Target, a glyoxalase-like domain-containing protein from Labilithrix luteola: MGAPFVLDHVFVFARPGGPEATALAALELTDGGGKTHLGQGTANRCFFFQNAFLELIWVHDEQEARSAAIATTGLWERSQYRQTGACPFGICLRAAGPENSAPPFETWGYRPPYVPTGSEIPVAVAASFAEPLLFLQRPRTSEGPAAAPARESENHANGIRAIRKMHITLTDGATLTPAVREVERLGIVTFTQGPEPLMELVFDEATQGRTADLRPDLPLLLRW

Starting binder, a nanobody: QVQLVESGGGLVQPGGSLRLSCAASGIIFSEVIVGWYRQAPGKQRELVARSYPNGATQYADSVKGRFTISRDNDKSTVYLQMNSLKPEDTAVYYCNIYDDRDDYGPGKESWGQGTQVTVSS

Structure prediction before any mutation:
Amino acid sequence: MGAPFVLDHVFVFARPGGPEATALAALELTDGGGKTHLGQGTANRCFFFQNAFLELIWVHDEQEARSAAIATTGLWERSQYRQTGACPFGICLRAAGPENSAPPFETWGYRPPYVPTGSEIPVAVAASFAEPLLFLQRPRTSEGPAAAPARESENHANGIRAIRKMHITLTDGATLTPAVREVERLGIVTFTQGPEPLMELVFDEATQGRTADLRPDLPLLLRW
Amino acid sequence: QVQLVESGGGLVQPGGSLRLSCAASGIIFSEVIVGWYRQAPGKQRELVARSYPNGATQYADSVKGRFTISRDNDKSTVYLQMNSLKPEDTAVYYCNIYDDRDDYGPGKESWGQGTQVTVSS
Repeated sequence: MGAPFVLDHVFVFARPGGPEATALAALELTDGGGKTHLGQGTANRCFFFQNAFLELIWVHDEQEARSAAIATTGLWERSQYRQTGACPFGICLRAAGPENSAPPFETWGYRPPYVPTGSEIPVAVAASFAEPLLFLQRPRTSEGPAAAPARESENHANGIRAIRKMHITLTDGATLTPAVREVERLGIVTFTQGPEPLMELVFDEATQGRTADLRPDLPLLLRW
Repeated sequence: QVQLVESGGGLVQPGGSLRLSCAASGIIFSEVIVGWYRQAPGKQRELVARSYPNGATQYADSVKGRFTISRDNDKSTVYLQMNSLKPEDTAVYYCNIYDDRDDYGPGKESWGQGTQVTVSS
């Protein structure tokens, strides 16, 4: 029986301006560009793979990030995770099938300014910001040409193609809620707890035998 | 292809009013962030007002209470009502669309050609 939800993307909080993108590009990953999330106070730089993308995200406008519309996500606290203990990671899922799929966990409706009235981003109910931000791809009604996949940005000189496994270390302060357990049960990610946050991405069954540890600058470990 | 056509600029006395319009084509207007910017000679372009898809608005401090942005999604048009105009409002005014709906690509800006507003006695 196929999985009802699959990974769409992950994010890791970076320092303002995303200087860590340079380290990823030095690994011969193709820089997929970025955008500003007007109204949310964040901006990003993305690296695209055949099945998902990695988003380096940062706060560029503290007032927007701390506004009432945004604050419930904890994006400001997550950007300051070294001081706050909030989780610097997010996981976005999308439905694997063509039909309406019920959310795999209890959600609340996130409505930042860039989301039209009558629509929302489903976000998992969490015990605290020490859990990753778990959310679902918003149901979309737009069919513009910008929806076409970015094929060239998925080609990497280092030969990486796809994210196959993800392992996340949460801090000891995290409560493992039903949502966290469900994404683990779905085979999307495994979780452990420890003193420091870490995201490990394993690409392509790790057949090249390569490893890059981006700590302490970024709590990210890549294997391919 | 996104196209923006601005209108409504002109010469007006201090204390007067103007209404700018910007008609858009080639985009699903209700789902994008739209706004007005201005640039005076020798100055950097600055945000005047912004309208979000959820109905929220944002204004520069210098225009709050005097300018009102509105959008008509059925006509794919954004407006700027400018009241109580001052000489310091003299600038070229630009319509802007920011389309960030594609998670798999960069945000896309589109700009109009600009319409001159001159406030002088």

The site includes the target's strand around K35 and T36, neighboring L38, aromatic F48 and F53, and loops around P113–T117 and R140. The binder's CDR1 and CDR2 meet mainly L38 and P113–T117, while CDR3 lies along the strand. Numbering is sequential along each chain, and all mutations are in the binder. Every structure and outcome here is computed, with no measured affinity behind it.

## Mutant 1

Binder Y52 rests against target L38, G39 and P113, binder N54 hydrogen-bonds to target P113 and T117, and binder K108 has no steady contact. What do Y52F, N54T and K108I do?

Prediction: Affinity is predicted to fall sharply from the starting design, the first baseline. The mutant cannot be placed reliably, so no contacts explain the loss.

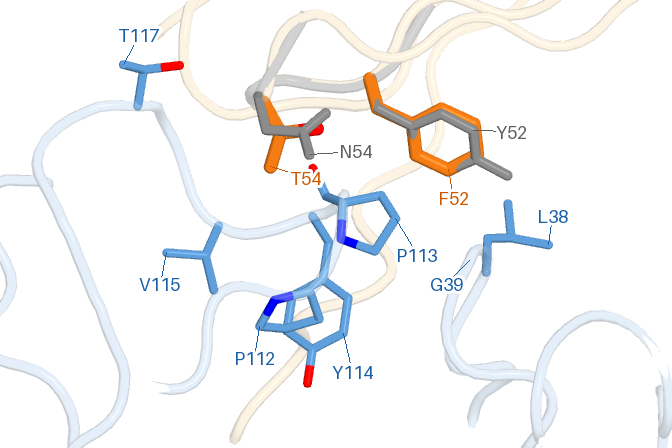
N54T and Y52F are overlaid on the baseline pose near target L38, P113 and T117, with old side chains gray, new ones orange and target residues blue. Only one of the repeated predictions is pictured each time, with dashes for its possible hydrogen bonds; the text goes by what most predictions agree on, which may be fewer bonds.

## Mutant 2

Binder P53 sits against target Y114 and P116, binder N54 bonds to target P113 and T117, and binder P106 grazes target G34 and K35. How does P53Y with N54P and P106D compare?

Prediction: It comes out far behind, again without a dependable pose. Proline lacks a backbone NH, so N54P may disrupt pairing with the target loop, but its effect is not isolated.

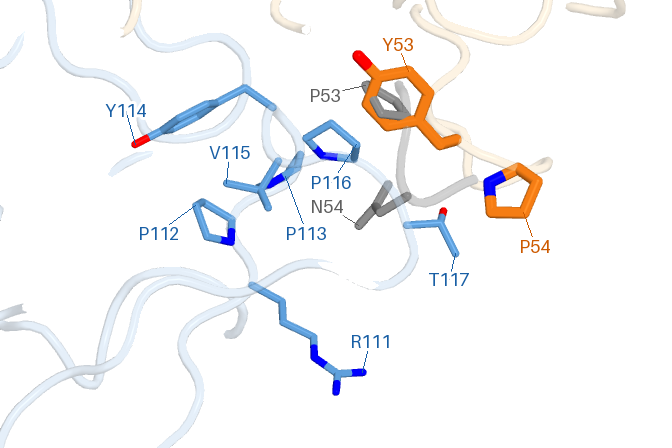
P53Y and N54P are shown beside target R111–T117.

## Mutant 3

The backbones of binder D100 and R101 bond to target K35 and R140, respectively. Binder Y104 bonds to target D8 and touches F48 and F53. What follows from D100N, R101S and Y104R?

Prediction: Predicted affinity rises, and this becomes the baseline. Both backbone bonds survive, and N100 adds a hydrogen bond to the target's T36 backbone. R104 lies against target F48, bonds to the F49 backbone and forms a salt bridge with E154. Arginine plausibly suits this spot by pairing a long nonpolar stem with a charged tip, though the three mutations share the credit.

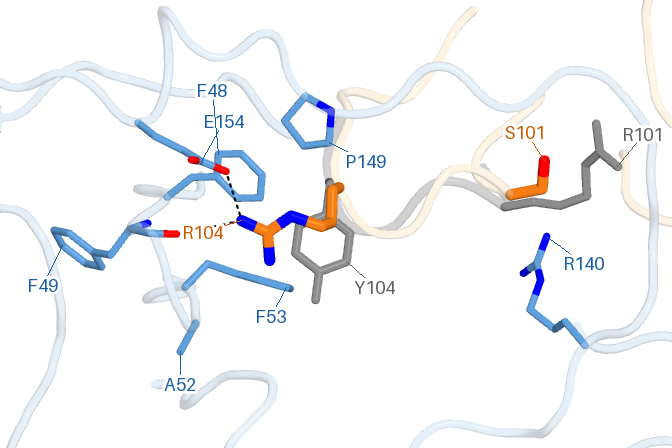
Y104R and R101S appear with target F48, F49, R140 and E154.

## Mutant 4

Neither V34 nor A56 of the binder touches the target consistently. What happens with V34A and A56D?

Prediction: The pair comes out ahead in the prediction and joins the baseline. A34 has no steady contact, and D56 only brushes target P113. Binder P106 gains contact with target G33, while binder I28 leaves target G144. These small shifts do not clearly explain the gain.

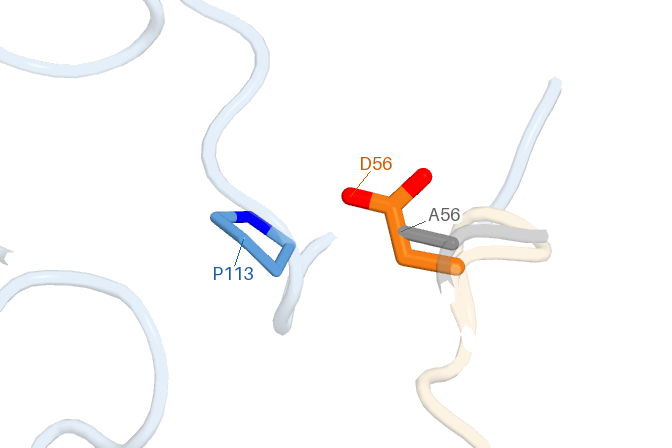
A56D is shown near target P113.

## Mutant 5

Binder I28 grazes target S142 and E143, and binder D56 grazes target P113. Binder D102 has a backbone bond to target K35 and a salt bridge with R151. How do I28L, D56A and D102S fare?

Prediction: Predicted affinity decreases. L28 meets target G144, A56 has no steady contact, and S102 keeps only the backbone bond. Losing the salt bridge may be the cost, although undoing A56D could also contribute.

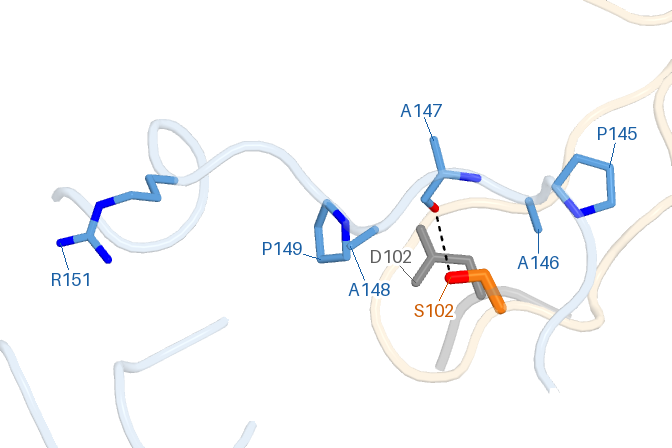
D102S appears beside target P145–P149 and R151.

## Mutant 6

Binder P53 touches target Y114 and P116 and pairs with the T117 backbone. Binder R104 engages target F48, F49, R151 and E154. What do P53V and R104D bring?

Prediction: Predicted affinity falls steeply. V53 still touches target Y114 and P116, but D104 loses the arginine's contacts and sits near target D8. Trading a salt bridge for repulsion between acids is a likely cause.

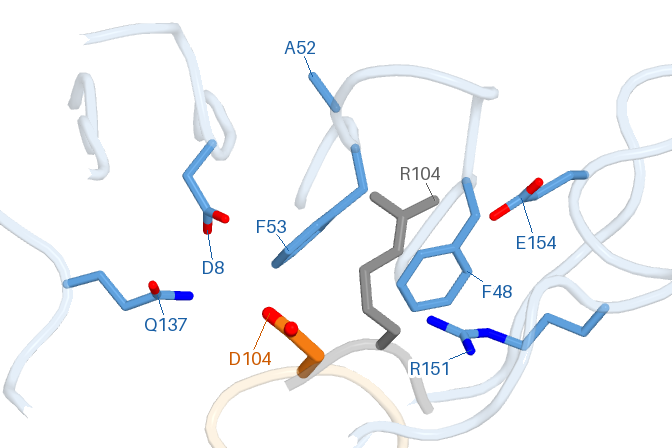
R104D is shown with target D8, F48, R151 and E154.

## Mutant 7

Binder N54 bonds to target P113 and T117, binder D103 to target Q137 and R140, and binder G107 to the target's G34 backbone. Where do N54D, D103N and G107I lead?

Prediction: The mutant lands far behind, in a different pose. D54 merely skims target T117, N103 contacts target Q137–R140 without a salt bridge, and I107 meets target K35 and Y114. The new contacts apparently cannot replace the lost backbone bonds and charge pair.

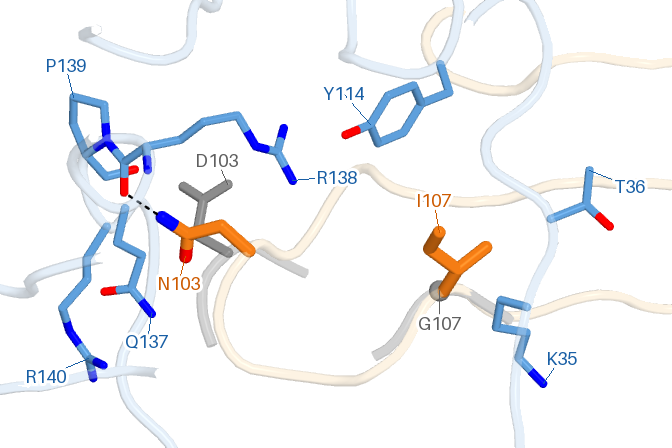
D103N and G107I appear near target K35, Y114 and Q137–R140, with the baseline binder overlaid on the mutant's pose.

## Mutant 8

Binder I33 rests on target L38, and binder G105 lightly touches target K35, F48 and R151. What is the effect of I33T and G105R?

Prediction: Predicted affinity holds about level, and the baseline stays. T33 still rests on target L38, and R105 makes only glancing contacts. Binder D102 loses its salt bridge with target R151 while binder D103 gains one with target K35, perhaps an even trade.

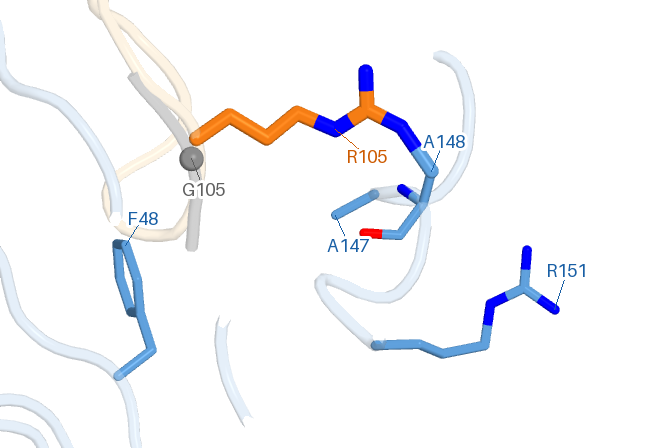
G105R is shown near target F48, A147, A148 and R151.

## Mutant 9

Binder E31 touches target P116 and forms a salt bridge with R138, while binder P53 contacts target Y114, P116 and T117. How do E31Y and P53Y compare?

Prediction: There is a large decrease in predicted affinity. Y31 reaches target T141 and E143–P145, and Y53 lies along target Y114–P116. However, the R138 salt bridge disappears and binder N54 lets go of target P113, suggesting that the bulky rings displace more useful contacts.

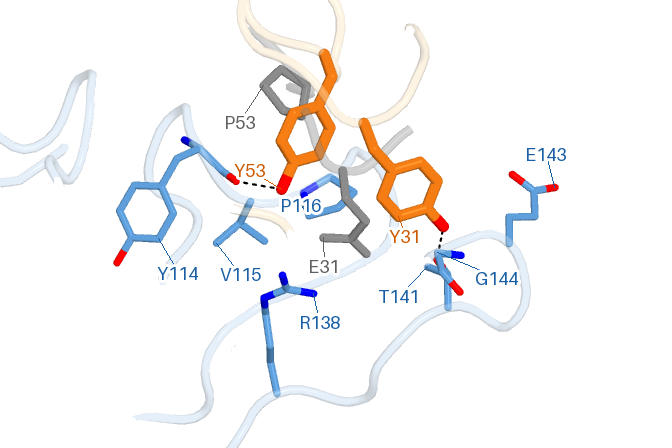
P53Y and E31Y appear with target Y114, P116, R138 and T141.

## Mutant 10

Binder N100 bonds to target K35 and T36, and binder R104 engages target F48, F49, R151 and E154. What happens with N100K and R104Q?

Prediction: Predicted affinity falls a long way. K100 shifts to target H37 and Y114, and Q104 only brushes target P149. The loss probably reflects both the missing strand bonds and neutral glutamine's inability to form a salt bridge.

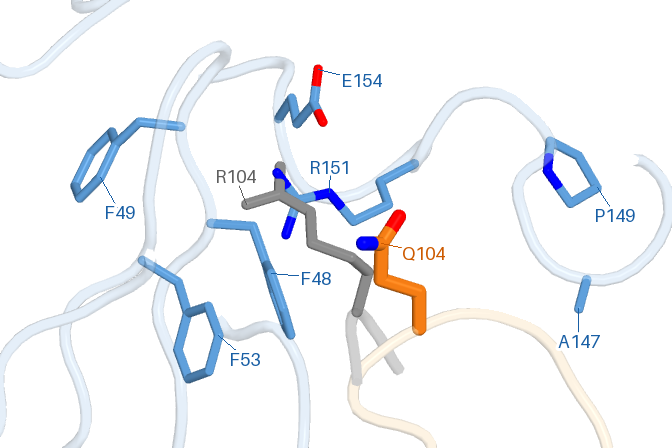
R104Q is shown with target F48, P149, R151 and E154.

## Mutant 11

Binder E31 contacts target P116 and R138, and binder P106 sits against target G33. What do E31R and P106E do?

Prediction: They come out behind in the prediction. E106 still touches target G33. R31 bonds to the target's E143 backbone, but loses the R138 salt bridge and approaches positive R140. This arginine-bearing loop seems to prefer an acidic partner.

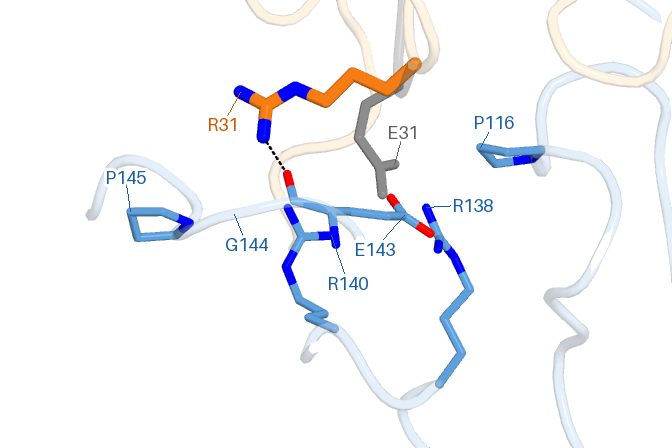
E31R appears near target P116, R138, R140 and E143.

## Mutant 12

Binder I33 touches target L38, while binder N100 and G107 hydrogen-bond along target G34–T36. How do I33P, N100W and G107T fare?

Prediction: Predicted affinity decreases greatly. P33 and T107 keep the old contacts, but W100 exchanges its hydrogen bonds for packing against target H37, L38 and Y114. Binder Y98 also loses target T36, so the fit along the strand is probably disturbed.

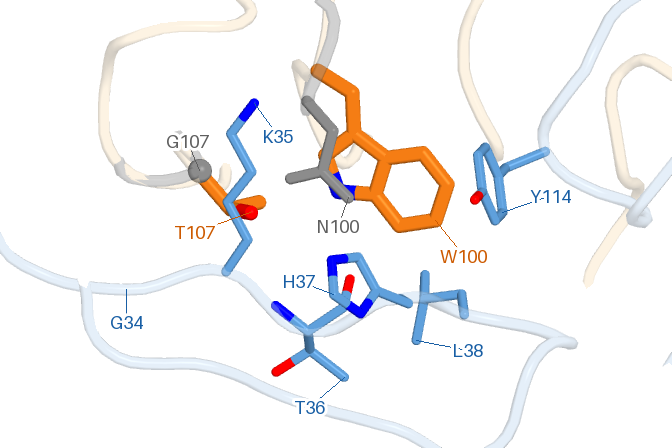
N100W and G107T are shown with target G34–L38 and Y114.

## Mutant 13

Binder I28 skims target S142 and E143, and binder N100 bonds to target K35 and T36. What follows from I28H and N100W?

Prediction: Predicted affinity falls. H28 bonds to the target's E143 backbone, and W100 spreads over target K35–L38 and Y114 without hydrogen bonding. Binder P53 also loses its bond to target T117. Broader packing seems a poor substitute for these bonds.

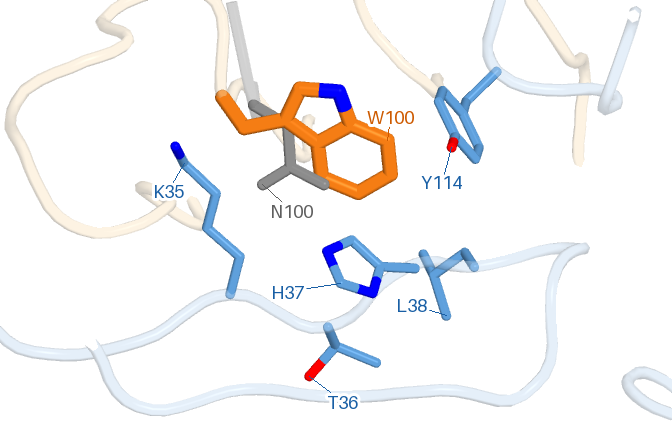
N100W appears beside target K35–L38 and Y114.

## Mutant 14

Binder N54 bonds to target P113 and T117, and binder R104 contacts target F48, F49, R151 and E154. Where do N54T and R104D lead?

Prediction: The mutant finishes far behind, with no trustworthy pose to inspect. Disturbing two anchoring regions at once is a plausible reason.

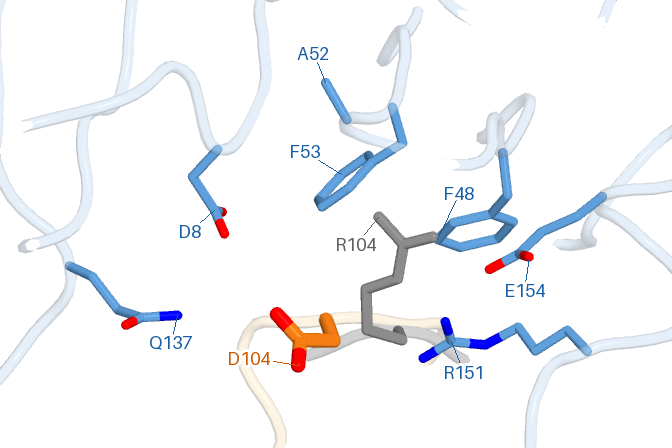
R104D is shown near target D8, F48, F53 and E154.

## What the predictions favor

The best design is mutant 4, which carries V34A, A56D, D100N, R101S and Y104R. Its predicted affinity is far above the starting design's, and its interface is modelled with confidence.

Its sequence: QVQLVESGGGLVQPGGSLRLSCAASGIIFSEVIAGWYRQAPGKQRELVARSYPNGDTQYADSVKGRFTISRDNDKSTVYLQMNSLKPEDTAVYYCNIYDNSDDRGPGKESWGQGTQVTVSS

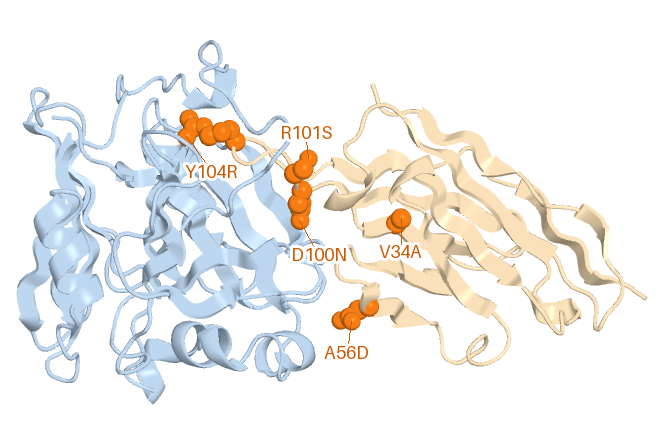
The whole complex shows the target in pale blue and the binder in pale orange, with side chains that differ from the start as orange spheres.

Because the mutations come in groups, preferences at single positions are inferences. In CDR3, the predictions favor a small polar N100 that hydrogen-bonds to the target strand, supported by binder Y98 and G107. They also favor acidic D102 and D103 facing target R151 and R140, and a long, positive R104 reaching across target F48 to E154.

In CDR1 and CDR2, they favor acidic E31 opposite target R138, and compact P53 with N54 pairing along target P113–T117. Binder I33, R50 and Y52 cover target L38, with threonine apparently tolerated at 33. Binder A34 and D56 are favored together, for unclear reasons.

The predictions argue against reversing the binder's charge at 31 or 104, neutralizing 102–104, replacing N54, and putting large side chains at 53 or 100, even when they add packing.